# Reading a minibinder interface with TusC/DsrF

The target is the sulfur relay protein TusC/DsrF from Halotalea alkalilenta. Its binding site combines a largely nonpolar helical surface, some acidic side chains, and a strand at the end of the chain.

Target sequence: MPDTPVSLLIVVRHAPHGTSWLREALDLALVGATFGCEVALHFCDEGVMALVEGQGAGALGQKGTAPTLDVLALYDIERLYVDEASLSERGLDTEALAHEVEFAELAELVREYDRVFTF

The starting design is a 92-residue minibinder: RWERELRFAELAREAEGEVDEEEVERALARAARAYLRALAEGEADPYDVYVRDGGMVYLLYAYRESRDEYLRTGDERSLRLARAFFRRLIAR

The two are predicted to dock like this:
Amino acid sequence: MPDTPVSLLIVVRHAPHGTSWLREALDLALVGATFGCEVALHFCDEGVMALVEGQGAGALGQKGTAPTLDVLALYDIERLYVDEASLSERGLDTEALAHEVEFAELAELVREYDRVFTF
Amino acid sequence: RWERELRFAELAREAEGEVDEEEVERALARAARAYLRALAEGEADPYDVYVRDGGMVYLLYAYRESRDEYLRTGDERSLRLARAFFRRLIAR
Repeated sequence: MPDTPVSLLIVVRHAPHGTSWLREALDLALVGATFGCEVALHFCDEGVMALVEGQGAGALGQKGTAPTLDVLALYDIERLYVDEASLSERGLDTEALAHEVEFAELAELVREYDRVFTF
Repeated sequence: RWERELRFAELAREAEGEVDEEEVERALARAARAYLRALAEGEADPYDVYVRDGGMVYLLYAYRESRDEYLRTGDERSLRLARAFFRRLIAR
């Protein structure tokens, strides 16, 4: 029983631009997946902007500030959750997003994971 | 650029050799003191990163410092330290 993969929930609440928050969250997610963890991400508050088309890395890869979420699929990280209220407060719905996500309440979701890191 | 981060994860997983546990503990103690100093000087905020198990914040910062040292210098010992800290972050 204790030999199941460790599950990681990476919570993204800071905006993708102007800081290294998203980069650090994605680094942790990718290394976790590489080491065999079951990894999920939850986006809330300003972090939902990472899901909006055009908010990630620019066209030529020399952006410096906001990495692209497309890399997650390369590591088989497919569990992406979003806070519905955070989208509604910004006038967004899932149709505005560049990535497939599932609504989840963070308070309920955190109970399902062995480790929770919030960025 | 993400290429460095992708390469880092694979290199850390595949790295040969281990770091002595006493060296890991000393490096962790140094990282913890550096983090506490940064907090006292207003260069870090305890709410910038929340970790449900509060003791793990020091492991996270130690991991990040070792990762960044490796990315800057190529020092294989730093890569092994980063891996050791990460393994502790995910240990049951």

All structures and binding effects described here come from computation, with none measured in a laboratory. Each variant is built on the best design so far, called the incumbent, and compared with it. Substitutions are always in the binder.

## The helical surface

Q: Binder Phe86, in helix 4, rests against target Leu28, Val31, Gly32 and Phe35. What does Phe86→His do?

A: It is predicted to be severely deleterious, and the model cannot place the binder with any confidence. Histidine is smaller and more polar, so it probably makes a poor filling for this hydrophobic patch. The starting design remains the incumbent.

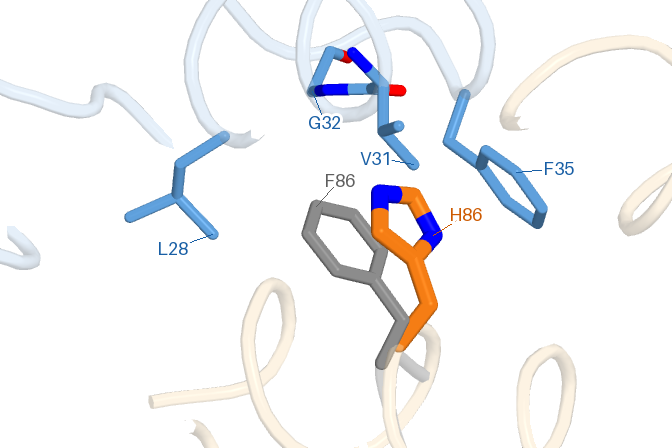
Phe86→His laid onto the earlier pose near target Leu28, Val31, Gly32 and Phe35, with the old side chain gray, the new one orange and the target's residues blue. In every panel, a dashed line is a polar contact in that particular model; the text counts only contacts that most of the models share.

Q: In helix 3, binder Tyr63 hydrogen-bonds to target Asp27. How does Tyr63→Ser fare?

A: Computed binding goes down, and the variant is dropped. Ser63 has no consistent partner, and binder Arg52 loses its bonds to the backbone of target Val110 and Tyr113. Serine keeps a hydroxyl but presumably holds it too far from Asp27.

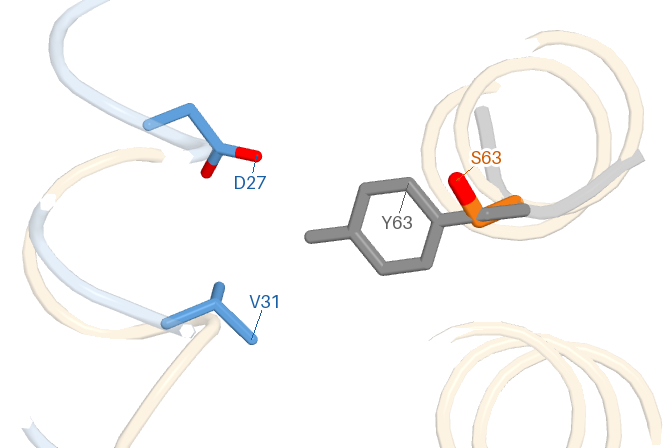
Tyr63→Ser with target Asp27 and Val31.

## The loops and the binder's tail

Q: Binder Leu6 touches target Val71 and Tyr75, while binder Tyr50 lies against target Thr118 and shares a backbone hydrogen bond with it. What follows from Leu6→Tyr with Tyr50→His in these loops?

A: The pair is predicted to be neutral, so the incumbent stays. Tyr6 makes no lasting contact, and His50 only grazes target Val116 and Thr118. Elsewhere, binder Asp48 gains a salt bridge to target Arg13 and binder Leu60 meets target Phe117, which may offset the losses.

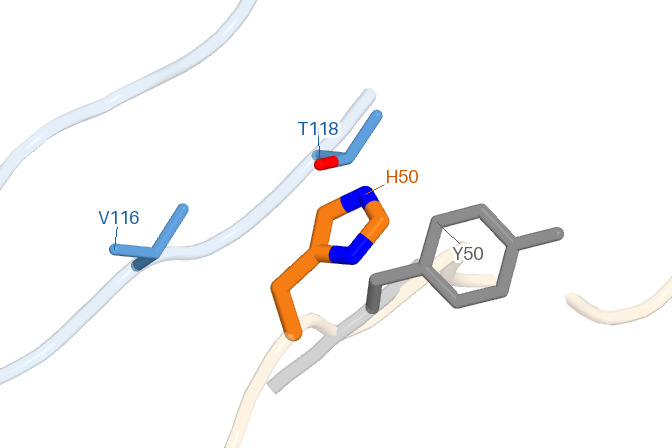
Tyr50→His with target Val116 and Thr118, the old binder laid onto the new pose.

Q: The binder's terminal Arg92 hydrogen-bonds to the backbone of target Thr4 and Pro5, leans on target Val6 and forms a salt bridge with target Asp114. What is the effect of Arg92→Tyr?

A: This variant is less likely to bind, by the model, and is set aside. Tyr92 merely brushes target Arg115, and binder Arg52 again loses its bonds to target Val110 and Tyr113. A neutral ring seems unable to replace arginine's charge and its several hydrogen-bond donors.

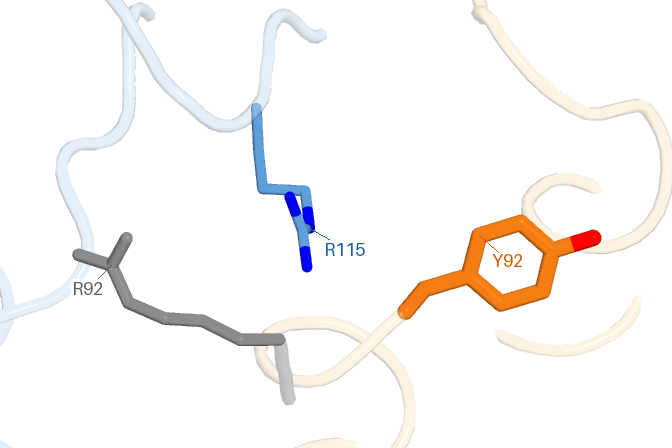
Arg92→Tyr with target Arg115, the old binder laid onto the new pose.

Q: Binder Tyr50 meets target Thr118 through packing and a backbone hydrogen bond. What happens with Tyr50→Thr alone?

A: It is predicted to be tolerated, without displacing the incumbent. Thr50 keeps both interactions, and binder Leu60 picks up target Phe117. A bond between backbones needs no particular side chain, which may explain why the ring is dispensable.

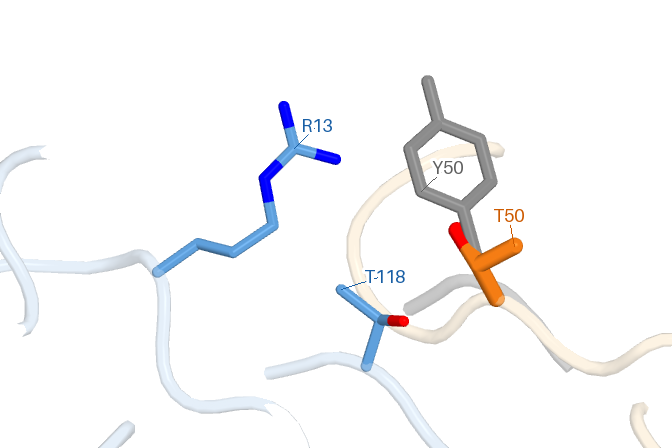
Tyr50→Thr with target Arg13 and Thr118.

Q: Binder Arg92 engages target Thr4, Pro5, Val6 and Asp114. How does Arg92→Gln compare?

A: The substitution is computed to be unfavorable and is not kept. Gln92 makes only glancing contact with target Arg115. Since glutamine and tyrosine both forfeit the same network, flexibility and polarity appear insufficient, and arginine's long reach and positive charge probably matter.

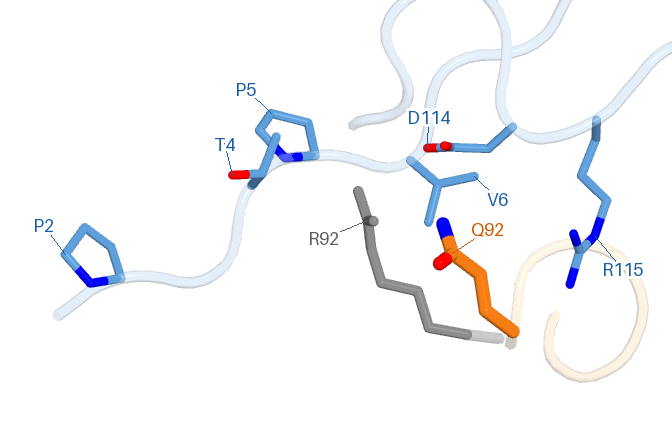
Arg92→Gln with target Pro2, Thr4, Pro5, Val6, Asp114 and Arg115.

## Helix 1 and the loop near target Trp21

Q: Binder Ala12, in helix 1, touches target Phe35, and binder Asp45, in a loop, has no regular partner. What comes of Ala12→Val with Asp45→Glu?

A: Together they are predicted to be beneficial, and this variant becomes the incumbent. Val12 sits against target Val31, while Glu45 both contacts and hydrogen-bonds to target Trp21. Binder Ala9 gains target Leu30 and trades packing on target Thr34 for a backbone hydrogen bond, and binder Glu10 bonds to target Tyr75. Added nonpolar bulk and a longer acidic side chain could each help, but this variant cannot separate them.

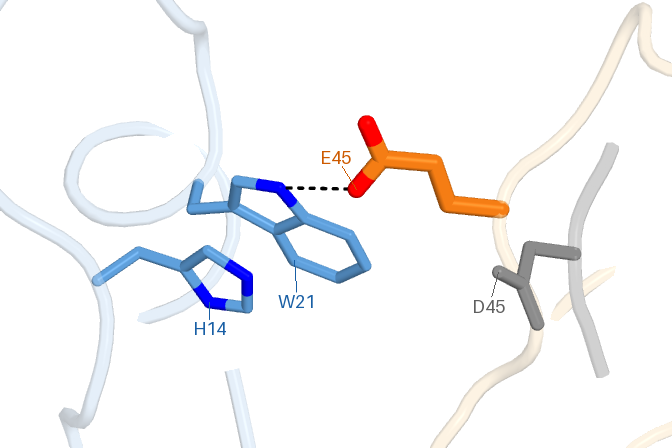
Asp45→Glu with target His14 and Trp21.

## Helices 3 and 4

Q: Binder Ser66, in helix 3, has no stable contact with the target. What does Ser66→His change?

A: The predicted effect is neutral, and the incumbent stands. His66 finds no partner either, so the position probably lies outside the interface.

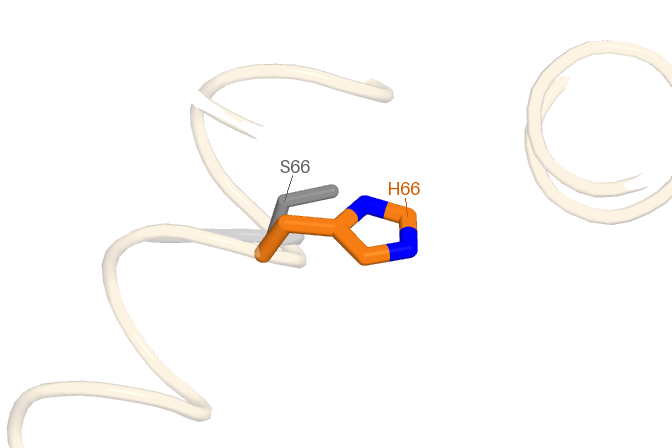
Ser66→His, with no target residue close enough to be drawn.

Q: In helix 4, binder Ile90 nestles among target Val6, Leu8, Phe35 and Cys37. How does Ile90→Val do?

A: Computed binding holds about level, and isoleucine is retained. Val90 keeps target Leu8 and Cys37 but no longer reaches Val6 or Phe35. A shorter branched hydrophobic residue apparently covers enough of this patch.

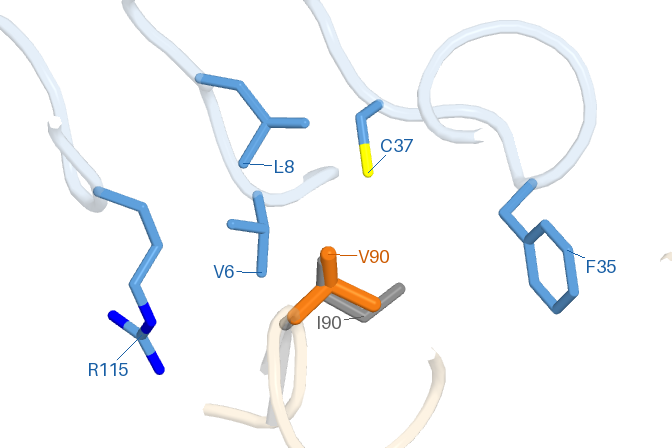
Ile90→Val with target Val6, Leu8, Phe35, Cys37 and Arg115.

## The interface rim and the terminal strand

Q: Binder Leu6 lies against target Val71 and Tyr75. What results from Leu6→Lys?

A: The model predicts that it is tolerated, and the incumbent is unchanged. Lys6 settles on no target residue, and binder Arg13 loses touch with target Phe35. As with tyrosine here, giving up leucine's packing seems to cost little.

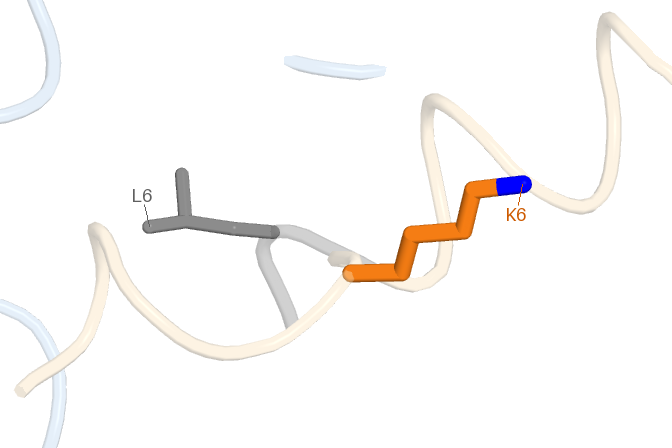
Leu6→Lys, the old binder laid onto the new pose, with no target residue near enough to be drawn.

Q: Binder Arg13, in helix 1, contacts target Thr34 and Phe35. Binder Leu89, in helix 4, touches target Phe117 and makes a backbone hydrogen bond to target Arg115. What do Arg13→Met and Leu89→Ala do together?

A: They are predicted to be damaging, and neither is carried forward. Met13 preserves the packing on Thr34 and Phe35, while Ala89 keeps the backbone bond but loses Phe117. That lost hydrophobic contact is a plausible cause, though removing arginine's charge may also contribute.

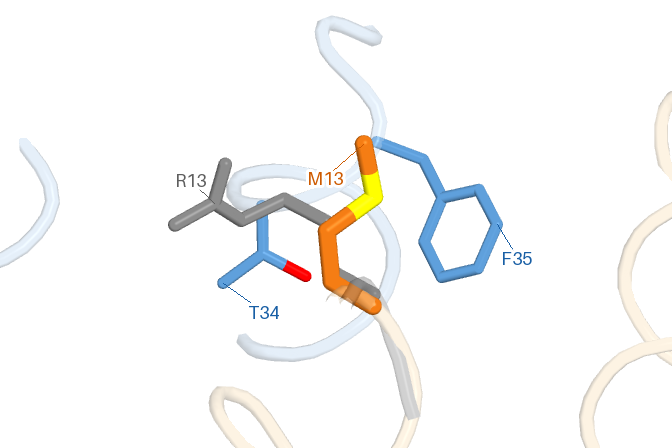
Arg13→Met with target Thr34 and Phe35.

Q: Binder Glu45 rests on target Trp21 and hydrogen-bonds to it. What is the outcome of Glu45→Thr?

A: The variant is about as likely to bind, by the model, so glutamate stays. Thr45 makes no persistent contact, which suggests that this link to Trp21 is optional. It also hints that Val12 mattered more in the earlier pair, although Ala12→Val is never tested alone.

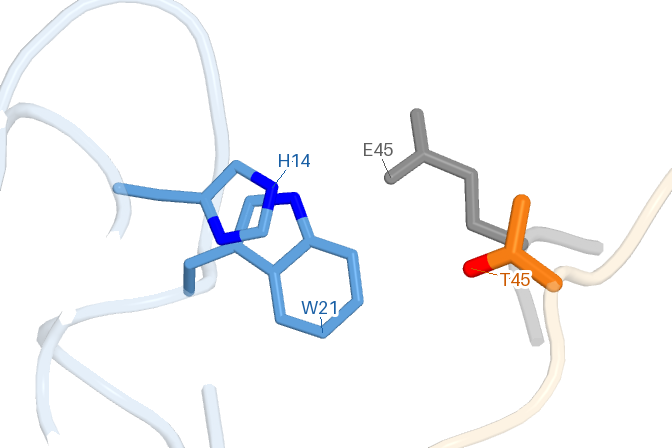
Glu45→Thr with target His14 and Trp21.

Q: Binder Leu6, in the loop before helix 1, contacts target Val71 and Tyr75. How does Leu6→Pro turn out?

A: It is predicted to be advantageous and gives a new incumbent. Pro6 has no steady partner itself, but neighboring binder Arg7 now lies against target Val71. Tyrosine and lysine also give up leucine's contacts without a predicted gain, so the benefit may come from proline restricting the backbone and positioning Arg7.

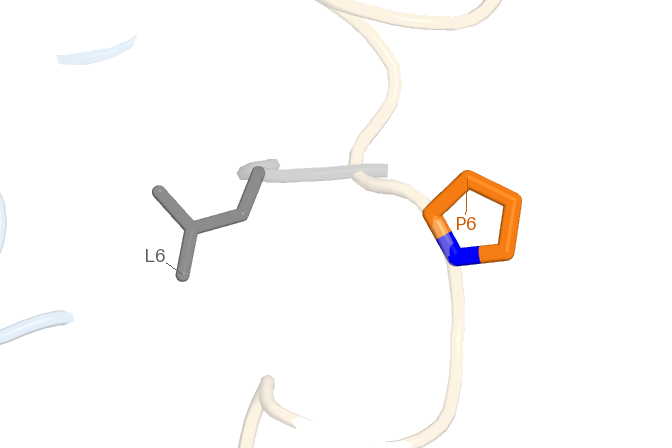
Leu6→Pro, the old binder laid onto the new pose, with no target residue within drawing range.

Q: In the incumbent, binder loop residue Asp48 forms a salt bridge with target Arg13 and meets target Thr118 through packing and a backbone hydrogen bond. What does Asp48→Glu bring?

A: It is computed to be neutral and is not adopted. Glu48 keeps the salt bridge and a backbone bond to Thr118, but not the packing. Either acid seems able to reach target Arg13.

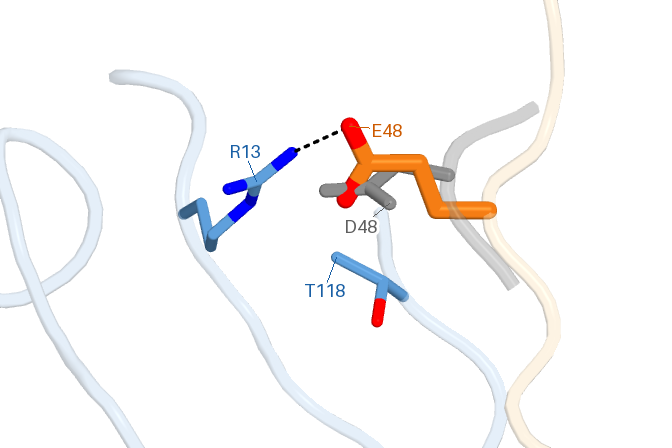
Asp48→Glu with target Arg13 and Thr118.

## Polar contacts across the site

Q: Binder Arg13 lies on target Thr34 and Phe35 and bonds to the backbone of Thr34. Binder Tyr63 hydrogen-bonds to target Asp27 and touches target Leu28. What follows from Arg13→Glu with Tyr63→Trp?

A: Computed binding falls, and the incumbent is kept. Glu13 still contacts Thr34 and Phe35, and Trp63 lies against Asp27 and Leu28, but both hydrogen bonds disappear. Glutamate cannot donate to a backbone carbonyl, and tryptophan lacks tyrosine's hydroxyl. Either loss could be responsible, and the second would agree with the result for Tyr63→Ser.

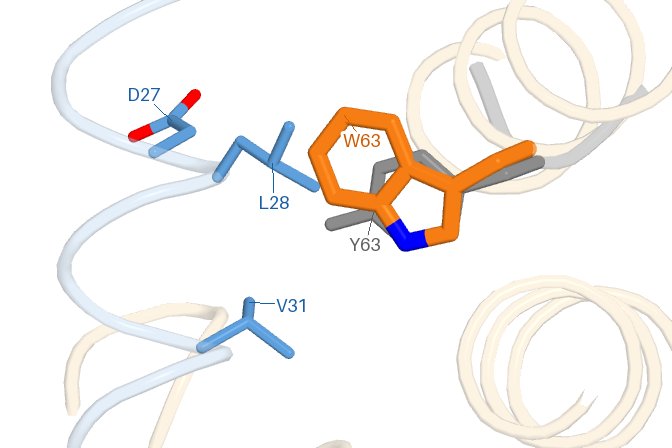
Tyr63→Trp with target Asp27, Leu28 and Val31.

Q: Binder Glu41, in helix 2, has no consistent target contact, while binder Asp48 engages target Arg13 and Thr118. How do Glu41→Ala and Asp48→Glu fare together?

A: The combination is predicted to be neutral, leaving the incumbent in place. Ala41 stays clear of the target, and Glu48 retains only the salt bridge. Because Asp48→Glu alone is also neutral in the model, position 41 probably contributes little.

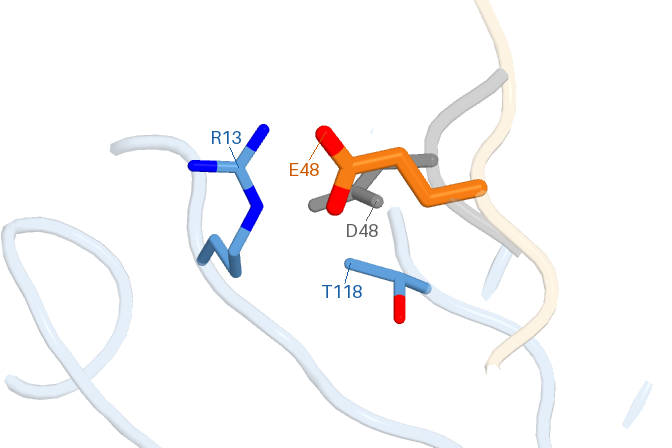
Asp48→Glu in the paired variant, with target Arg13 and Thr118.

## The complex as a whole

The best design overall carries Leu6→Pro, Ala12→Val and Asp45→Glu. It is far more likely to bind than the starting design, by the model, and its interface is predicted with confidence.

Its sequence is: RWEREPRFAELVREAEGEVDEEEVERALARAARAYLRALAEGEAEPYDVYVRDGGMVYLLYAYRESRDEYLRTGDERSLRLARAFFRRLIAR

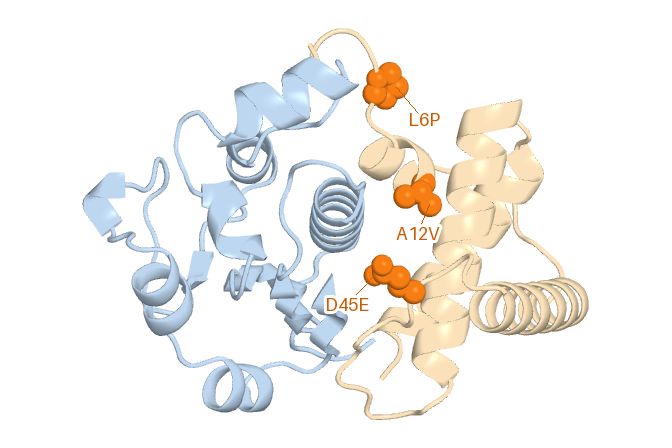
The whole final complex, with the target pale blue, the binder pale orange and the side chains that differ from the start shown as orange spheres.

## What this target wants from a binder

The predictions favor a hydrophobic center over target Leu28, Val31, Gly32 and Phe35, filled by phenylalanine at binder position 86. Nearby, they accept isoleucine or valine at 90. Valine at 12 and leucine at 89 also suit the nonpolar surface, though the evidence for each comes from paired substitutions.

Around that center, the predictions favor side chains that reach specific polar partners: binder Tyr63 for target Asp27, and binder Arg92 for target Asp114 and the backbone of Thr4 and Pro5. Arginine at binder position 13 is worth keeping, with less certainty, and either acid at 48 pairs with target Arg13. Proline is preferred at binder position 6, probably for the shape it gives the loop, while positions 41, 45, 50 and 66 tolerate the replacements tried.

The changes to avoid, according to the model, are a polar ring in place of Phe86, a short side chain in place of Tyr63, and an uncharged residue in place of Arg92.